The target is a LuxR family transcriptional regulator from Cytophagaceae, possibly just one domain of it.

Target sequence: MKKSSQFSDFDFTSREIEILRLAKNAYSCKEIADLLFISELTVRKHRQNILLKIGCTGKKEFRKFLREIILPPP

Starting nanobody, numbered sequentially along the chain: QVQLQESGGGLVQPGGSLRLSCAASGRIFNPKAMSWFRQAPGKEREFVATADFSRDATFYADSVQGRFTVSRDNAKNTVYLQMNSLKPEDTAVYYCAIADRLPSGDTKHYWGQGTQVTVSS

Predicted complex (target, then binder):
Amino acid sequence: MKKSSQFSDFDFTSREIEILRLAKNAYSCKEIADLLFISELTVRKHRQNILLKIGCTGKKEFRKFLREIILPPP
Amino acid sequence: QVQLQESGGGLVQPGGSLRLSCAASGRIFNPKAMSWFRQAPGKEREFVATADFSRDATFYADSVQGRFTVSRDNAKNTVYLQMNSLKPEDTAVYYCAIADRLPSGDTKHYWGQGTQVTVSS
């Protein structure tokens, strides 16, 4: 996993940043799908692409990443 | 079924304000969110703002944060979008949408017809 707290160190799409912002606030994939008006499968696909970009292998690593990442201002 | 009616669009000068309304009617079971999206000519539809009913929270796209406010009428399935400090870039058709959780556990999404907002001198 890359050691960074700055979002610009990753090639996140705008959609990925939206999903990260909601995940950082503890929204589930189903809740994110409700809020963004996309399917839950689509949310899970975006999450998987995010995990690949950051090199995360587990839930503990991802939760730590979410606590530490600095996202662009809302 | 559920029907959404947007209203309040129009022509406004840069720096002006508009207030959009979205009223939901029909058989609604468990509304989870009502949201605003917009689509400018030649662009994909984009998220603007949401009222998250389950957590009583609001969220905004970066481009409208601090200028737009979404609010809810607690007695009705109606949301509003107060748009202040409007810019030409805000010109778009604005769509309201509702996410309704059915008794089956599935979520059904409904969309309105849209209302035109034009910001121009």
């Amino acid at each position: 996993m890359k050691k960074s707290s700055q979002f610009s160190d990753f090639d996140f799409t705008s959609r990925e940043i939206e999903i990260l912002r909601l995940a950082k606030n503890a929204y589930s994939c189903k809740e994110i799908a409700d809020l963004l008006f996309i399917s839950e499968l689509t949310v899970r696909k975006h999450r998987q692409n995010i995990l690949l970009k950051i090199g995360c292998t587990g839930k503990k690593e991802f939760r730590k990443f979410l606590r530490e990442i600095i996202l662009p201002p809302p | 079924q559920v029907q959404l009616q947007e209203s309040g669009g129009g022509l406004v000068q840069p720096g002006g304000s508009l207030r959009l309304s979205c009223a939901a009617s029909g058989r609604i079971f468990n509304p989870k969110a009502m949201s605003w999206f917009r689509q400018a000519p030649g662009k994909e539809r984009e998220f603007v703002a949401t009222a998250d009913f389950s957590r009583d929270a609001t969220f905004y796209a970066d481009s409208v944060q601090g200028r737009f406010t979404v609010s809810r009428d607690n007695a009705k399935n109606t949301v509003y979008l107060q748009m202040n400090s409007l810019k030409p870039e805000d010109t778009a058709v604005y769509y309201c949408a509702i996410a309704d959780r059915l008794p089956s556990g599935d979520t059904k999404h409904y969309w309105g017809q849209g209302t035109q907002v034009t910001v121009s001198s």

All structures and binding outcomes here are computer predictions, not laboratory measurements.

## Mutant 1: positions 30 and 33

Is the CDR1 pair p.Asn30Ser and p.Ala33Trp harmful or helpful to predicted binding? Helpful, apparently. The starting nanobody has no reliable placement on the target, but this mutant does. Trp33 hydrogen-bonds to the target's Asp34 and lies against Asp34 and Leu35, while Ser30 makes no lasting contact. A broad ring with a hydrogen-bond donor suits this mixed acidic and greasy surface, though the two mutations aren't separated here. Both go forward into the reference, the best design so far.

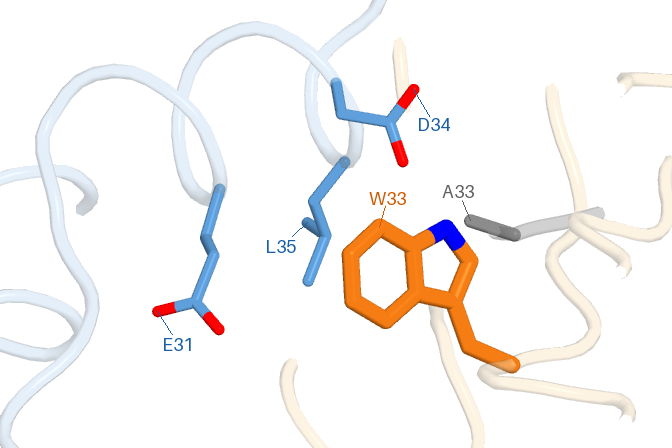
p.Ala33Trp beside the target's Glu31, Asp34 and Leu35, with the old side chain gray, the new one orange and target residues blue. In every panel, a dashed line is a polar contact in that particular model; the text follows the consensus of the predictions, so the two can differ.

## Mutant 2: positions 50 and 55

Do p.Thr50Ile and p.Arg55Tyr in CDR2 reduce predicted binding? Yes, sharply, and the model can no longer place the nanobody with confidence. In the reference, Thr50 touches the target's Leu35. Arg55 forms a salt bridge with the target's Glu31, hydrogen-bonds to the Ala26 backbone and rests on Tyr27. Tyrosine has no charge to offer Glu31, a plausible cause, but the bulkier Ile50 could share the blame.

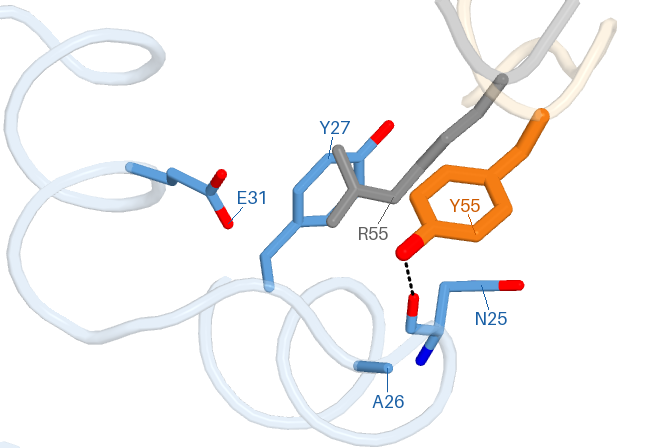
p.Arg55Tyr with the target's Asn25, Ala26, Tyr27 and Glu31.

## Mutant 3: positions 59 and 107

What verdict describes the predicted effect of p.Phe59Ile with p.Thr107Ser? Decline. Phe59 in CDR2 nestles among the target's Arg21, Leu22, Asn25 and Tyr27, whereas Thr107 in CDR3 only grazes Asp34. The mutant has no dependable binding mode. Isoleucine is still hydrophobic, so if position 59 is responsible, the flat ring may matter as well as the greasiness.

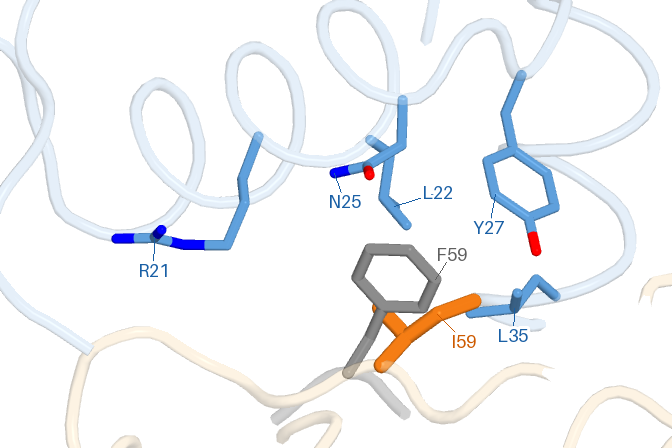
p.Phe59Ile among the target's Arg21, Leu22, Asn25, Tyr27 and Leu35.

## Mutant 4: position 109

Does p.His109Arg in CDR3 hurt or help? It helps, the prediction says. Histidine hydrogen-bonds to the target's Asp34. Arginine forms a salt bridge with that residue, hydrogen-bonds to its backbone and also leans on the target's Phe37. Its length and positive charge seem well matched to an acid with an aromatic neighbor. This mutant becomes the reference.

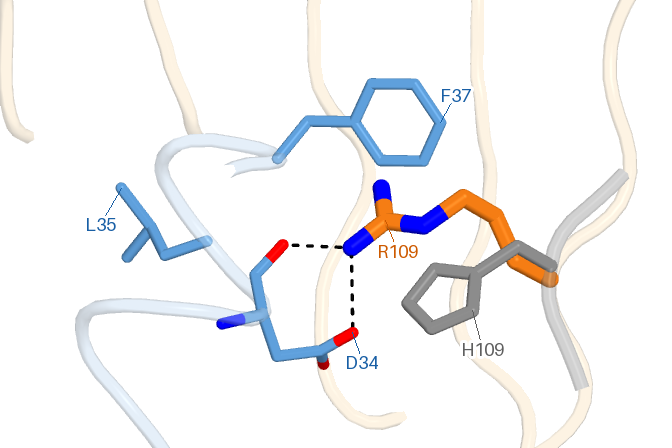
p.His109Arg beside the target's Asp34, Leu35 and Phe37.

## Mutant 5: positions 52 and 109

Do p.Asp52Ser and p.Arg109Gly weaken predicted binding? Yes, by a wide margin, leaving no convincing complex. Asp52 in CDR2 touches and hydrogen-bonds to the target's Tyr27, which the shorter serine may struggle to reach. Glycine removes the whole side chain that engaged the target's Asp34 and Phe37. Either loss could explain the result.

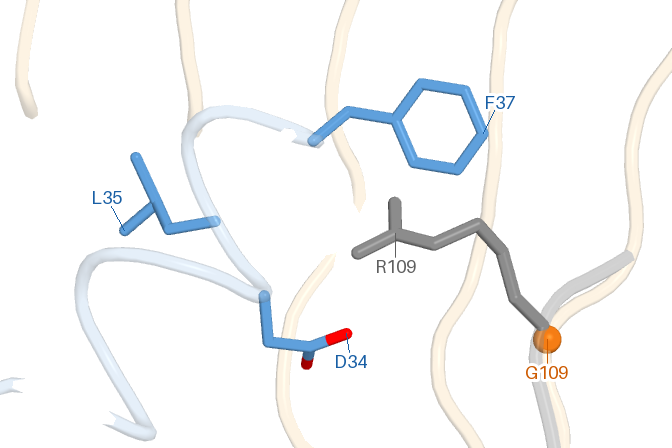
p.Arg109Gly, overlaid on the reference pose, with the target's Asp34, Leu35 and Phe37.

## Mutant 6: positions 33 and 109

What do p.Trp33Ser and p.Arg109His do to modelled binding? Weaken it. The nanobody gives up the ring that covers the target's Asp34 and Leu35, along with the arginine's salt bridge, and its placement becomes uncertain. Mutant 1 docks with His109 and differs from this one only at position 33, so the missing tryptophan is the likely reason.

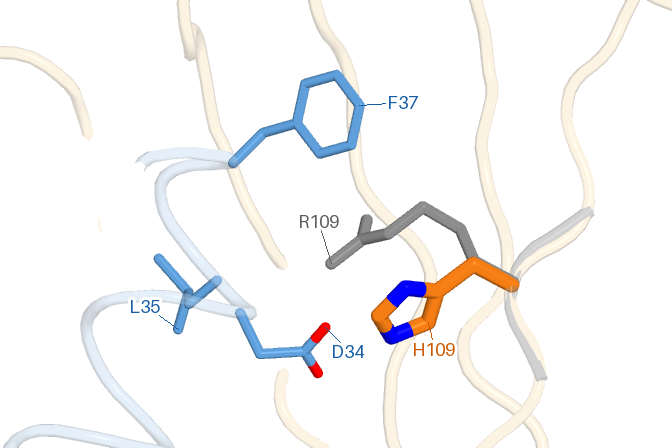
p.Arg109His, superimposed on the reference pose, near the target's Asp34, Leu35 and Phe37.

## Mutant 7: positions 52, 59 and 99

Is the combination of p.Asp52Tyr, p.Phe59Asp and p.Ala99Tyr harmful or helpful? Very harmful, apparently, with no credible predicted pose. Asp52 and Phe59 both meet the target's Tyr27 in the reference, and Ala99 in CDR3 just brushes Asp34. The mutant puts large rings in two small side chains' places and a charge where Phe59 met the target's Leu22. Crowding and lost hydrophobic contact are both possible.

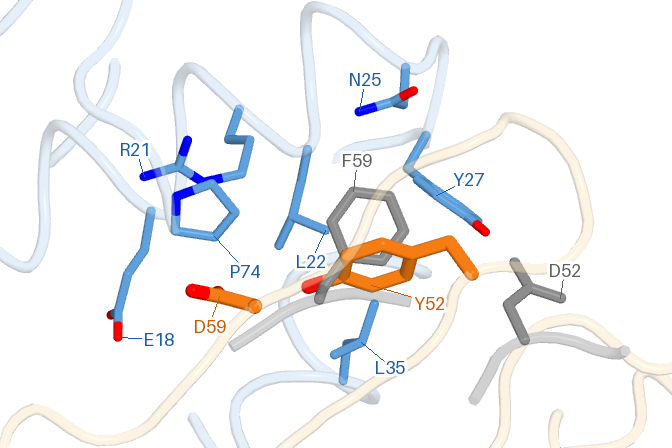
p.Phe59Asp and p.Asp52Tyr, with target residues including Leu22, Asn25, Tyr27 and Leu35.

## Mutant 8: position 52

Does p.Asp52Val alone reduce predicted binding? Yes, drastically, and the nanobody no longer settles into a clear position. Valine is close to aspartate in size, but it is branched and its side chain cannot hydrogen-bond to the target's Tyr27. This single mutation shows that position 52 matters, probably through the fit and polarity of its carboxylate.

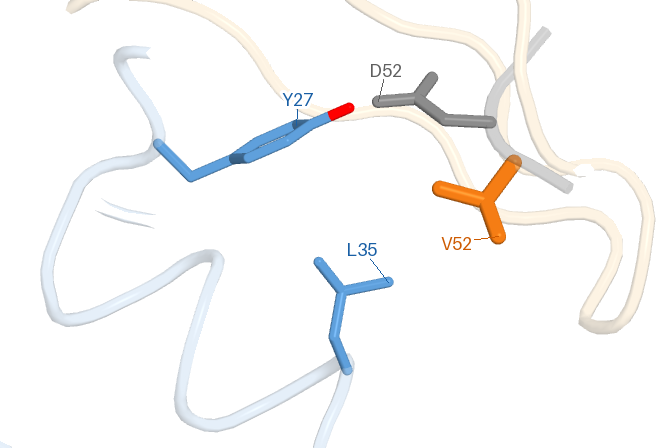
p.Asp52Val next to the target's Tyr27 and Leu35.

## Mutant 9: positions 59 and 99

Which word sums up the predicted consequence of p.Phe59Glu and p.Ala99Asn? Decline. The complex does persist. Glu59 keeps contact with the target's Leu22 and Tyr27, trades Asn25 for Leu35 and adds a hydrogen bond to Tyr27. Asn99, like alanine, only skims the target's Asp34.

Elsewhere, the nanobody's Lys32 gains a salt bridge to the target's Glu31, while its Asp62 loses hold of the target's Ser14. The new polar contacts seem not to repay the loss of the ring and the shifted fit.

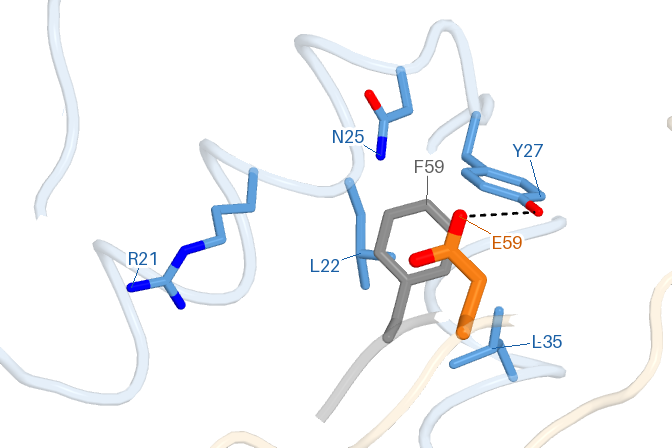
p.Phe59Glu among the target's Arg21, Leu22, Asn25, Tyr27 and Leu35.

## Mutant 10: positions 33, 59 and 109

Do p.Trp33Thr, p.Phe59Ile and p.Arg109Leu together hurt or help? They hurt badly in the model, which finds no trustworthy arrangement. Smaller side chains replace the rings that cover the target's Leu35 and Leu22, and leucine cannot pair with the target's Asp34 as arginine does. With so much changed, no one mutation can be blamed.

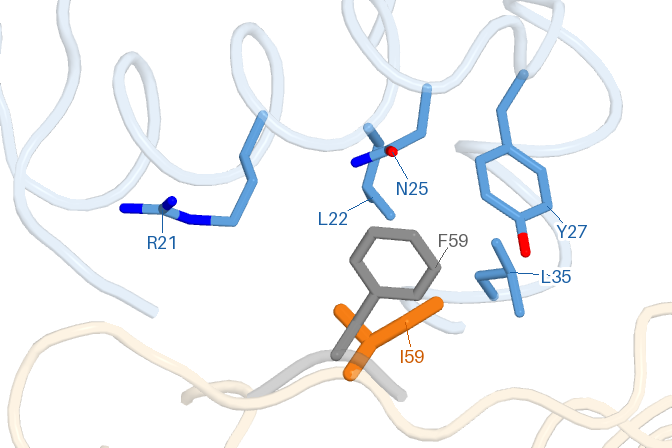
p.Phe59Ile shown against the target's Arg21, Leu22, Asn25, Tyr27 and Leu35.

## Mutant 11: positions 33 and 109

Do p.Trp33Ser and p.Arg109Val lower predicted binding? Yes, steeply, and docking is again uncertain. Both original side chains engage the target's Asp34. The drop is larger than in mutant 6, which differs only in having histidine at 109. That suggests a residue able to hydrogen-bond serves this position better than a short hydrophobic one.

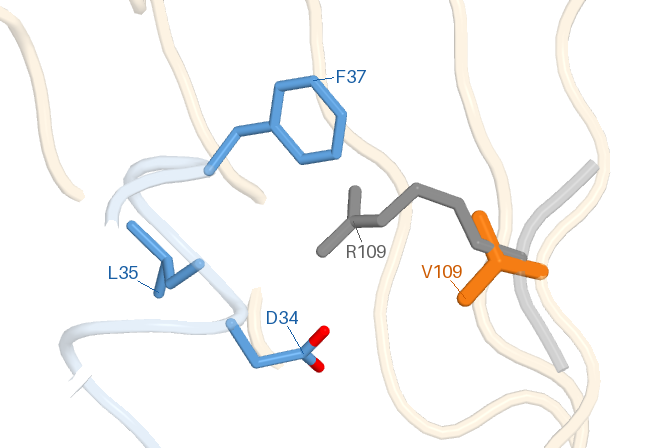
p.Arg109Val, placed on the reference pose, with the target's Asp34, Leu35 and Phe37.

## Mutant 12: positions 33 and 109

What is the forecast for p.Trp33Ala with p.Arg109His? Decline. These reversions remove the tryptophan and arginine from around the target's Asp34, restoring the starting sequence except for Ser30. Like the start, the mutant has no well-defined pose. Ser30 alone therefore seems insufficient, which points to Trp33 as the useful half of mutant 1.

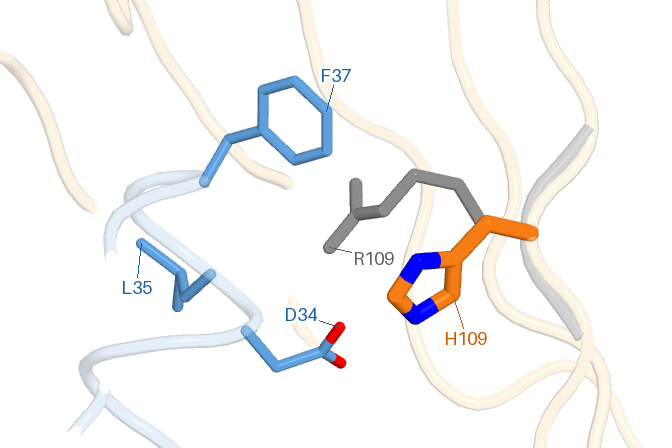
p.Arg109His, mapped onto the reference pose, beside the target's Asp34, Leu35 and Phe37.

## Mutant 13: positions 29 and 32

Are p.Phe29Ser and p.Lys32Arg in CDR1 harmful or helpful to predicted binding? Helpful, apparently. Position 29 makes no steady contact before or after, but Arg32 forms a salt bridge with the target's Glu31 that lysine does not hold in the reference. The nanobody's Trp33 also picks up the target's Tyr27, and its Arg55 bonds to the target's Asn25 backbone.

Arginine's broad charged tip is an attractive explanation, although Ser29 might help by reshaping the loop. Both mutations join the reference.

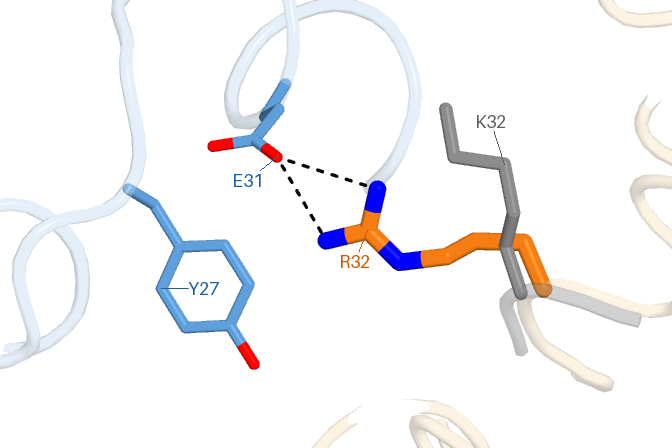
p.Lys32Arg near the target's Tyr27 and Glu31.

## Mutant 14: position 101

Does p.Arg101Leu in CDR3 reduce predicted binding? No, binding holds at about the same level. Neither side chain keeps in contact with the target, so the charge here appears dispensable. The nanobody's Thr107 gains a hydrogen bond and closer contact with the target's Asp34, but without a clear benefit. The reference stays as it is.

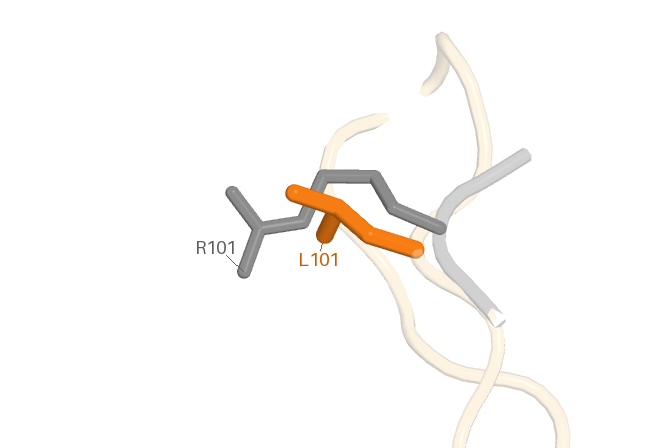
p.Arg101Leu, with no target residue near enough to show.

## Mutant 15: positions 50 and 109

How would one word describe the predicted effect of p.Thr50Ser and p.Arg109Lys? Collapse. Both swaps look conservative, yet the loss is large and no reliable pose remains. Serine lacks the methyl group that may help Thr50 meet the target's Leu35. Lysine keeps the charge but lacks arginine's flat, multi-donor tip for the target's Asp34 and Phe37. One or both of those details seems to matter.

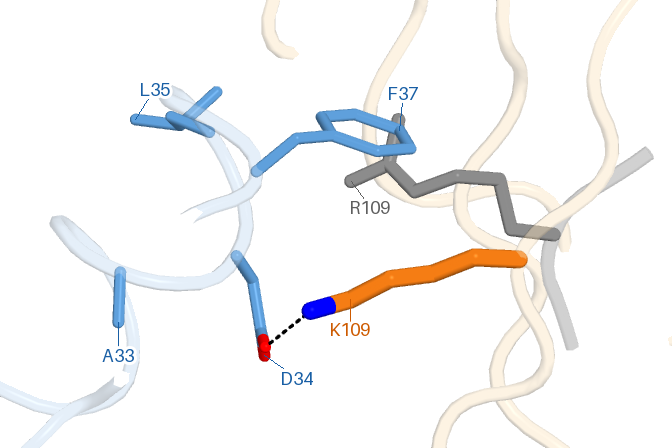
p.Arg109Lys with the target's Ala33, Asp34, Leu35 and Phe37.

## Mutant 16: positions 31, 97 and 101

Do p.Pro31Ile, p.Ala97Ser and p.Arg101Leu hurt or help? They help, according to the model. None of these positions, the first in CDR1 and the others in CDR3, has a steady target contact before or after. Instead, the nanobody's Asp106 gains a salt bridge to the target's Lys30 and its Thr107 a hydrogen bond to Asp34, while its Trp33 leaves the target's Glu31.

The effect looks indirect, perhaps a change in loop shape, and the contacts don't reveal which mutation drives it. Leu101 was neutral alone, so it is unlikely to be the whole story. All three enter the reference.

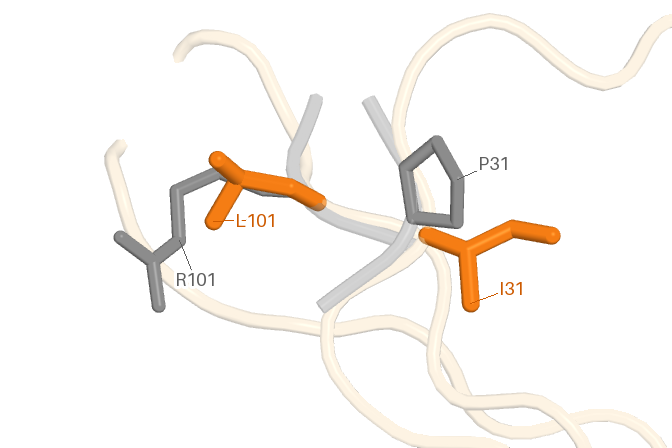
p.Pro31Ile and p.Arg101Leu, with no target residue close enough to appear.

## Mutant 17: position 33

Does p.Trp33Met reduce predicted binding? Yes, greatly. Tryptophan spans the target's Tyr27 and Leu35 and hydrogen-bonds to Asp34. Methionine touches Asp34 and Leu35 but loses Tyr27 and the hydrogen bond. The nanobody's Asp106 and Thr107 also lose their bonds to the target's Lys30 and Asp34. A flexible hydrophobic chain seems a poor substitute for the rigid ring and its NH group.

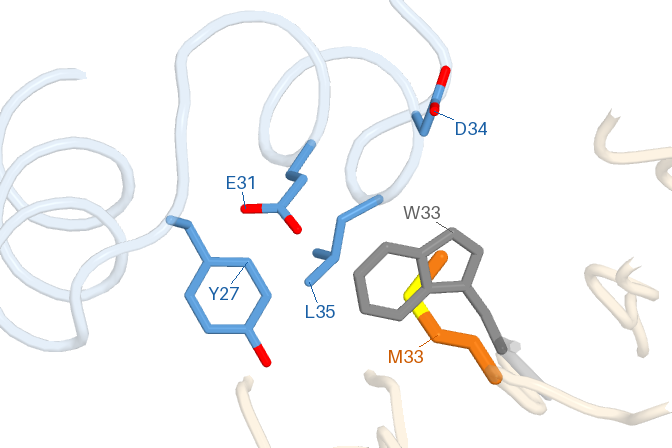
p.Trp33Met among the target's Tyr27, Glu31, Asp34 and Leu35.

## Mutant 18: positions 32, 55 and 106

What verdict fits the predicted effect of p.Arg32Tyr, p.Arg55Lys and p.Asp106Leu? Decline, and a large one. Tyr32 and Leu106 make no lasting contact, giving up salt bridges to the target's Glu31 and Lys30, respectively. Lys55 keeps the target's Tyr27 and Asn25 backbone but loses Glu31 and the Ala26 backbone, despite its positive charge. The nanobody's Trp33 also drops its hydrogen bond to Asp34. The lost charge pairs probably matter, though their shares can't be separated.

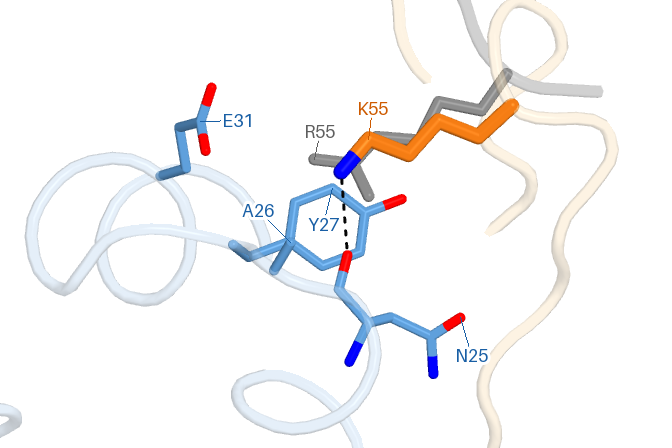
p.Arg55Lys beside the target's Asn25, Ala26, Tyr27 and Glu31.

## Mutant 19: positions 33 and 107

Is p.Trp33Ile with p.Thr107Arg harmful or helpful? Strongly harmful, apparently, and the predicted pose becomes unreliable. Trp33 and Thr107 both hydrogen-bond to the target's Asp34 in the reference. Isoleucine's side chain cannot, and it offers less surface to the target's Tyr27 and Leu35. Arginine might suit an acid, but it is either too large here or unable to make up for the tryptophan.

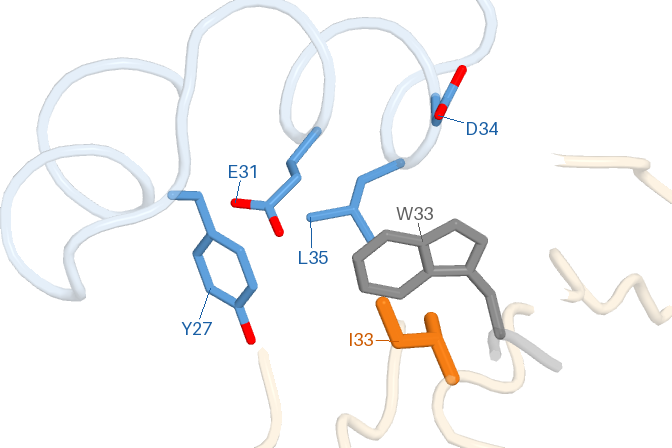
p.Trp33Ile with the target's Tyr27, Glu31, Asp34 and Leu35.

## What this target wants

The best design is mutant 16, which carries p.Phe29Ser, p.Asn30Ser, p.Pro31Ile, p.Lys32Arg, p.Ala33Trp, p.Ala97Ser, p.Arg101Leu and p.His109Arg. Its predicted binding is far better than the start's, though confidence in the interface is only moderate.

Its sequence: QVQLQESGGGLVQPGGSLRLSCAASGRISSIRWMSWFRQAPGKEREFVATADFSRDATFYADSVQGRFTVSRDNAKNTVYLQMNSLKPEDTAVYYCSIADLLPSGDTKRYWGQGTQVTVSS

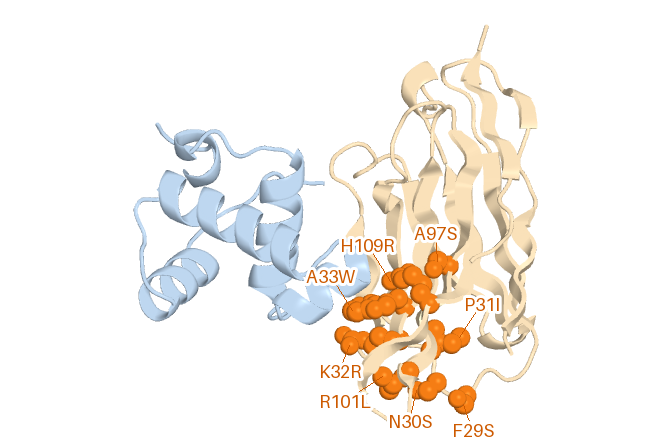
The whole final complex, with the target pale blue, the nanobody pale orange and side chains that differ from the start as orange spheres.

The predictions favor a nanobody that surrounds the target's Tyr27, Asp34 and Leu35. Single mutations give the clearest guidance: tryptophan at 33 to reach all three, aspartate at 52 to hydrogen-bond to Tyr27, and arginine at 109 to meet the target's Asp34 backbone and Phe37.

Combined mutations suggest keeping Phe59 against the target's Leu22, Asn25 and Tyr27, and Thr50 against Leu35. They also favor arginines at 32 and 55 for the target's Glu31, Asp106 for its Lys30 and the small, polar Thr107 for its Asp34.

The framework contributes too, although it was never mutated. The nanobody's Phe37, Phe47 and Trp111 cover the target's hydrophobic stretch from Leu35 to Phe37, its Asp62 meets the target's Ser14 and Glu18, and its Gln65 touches the target's Pro74.

The changes to avoid, on these predictions, are shrinking the aromatic rings, putting hydrophobic side chains in place of polar partners and assuming lysine can stand in for arginine. Positions without direct contact, such as 29, 31, 97 and 101, look like safer places to explore.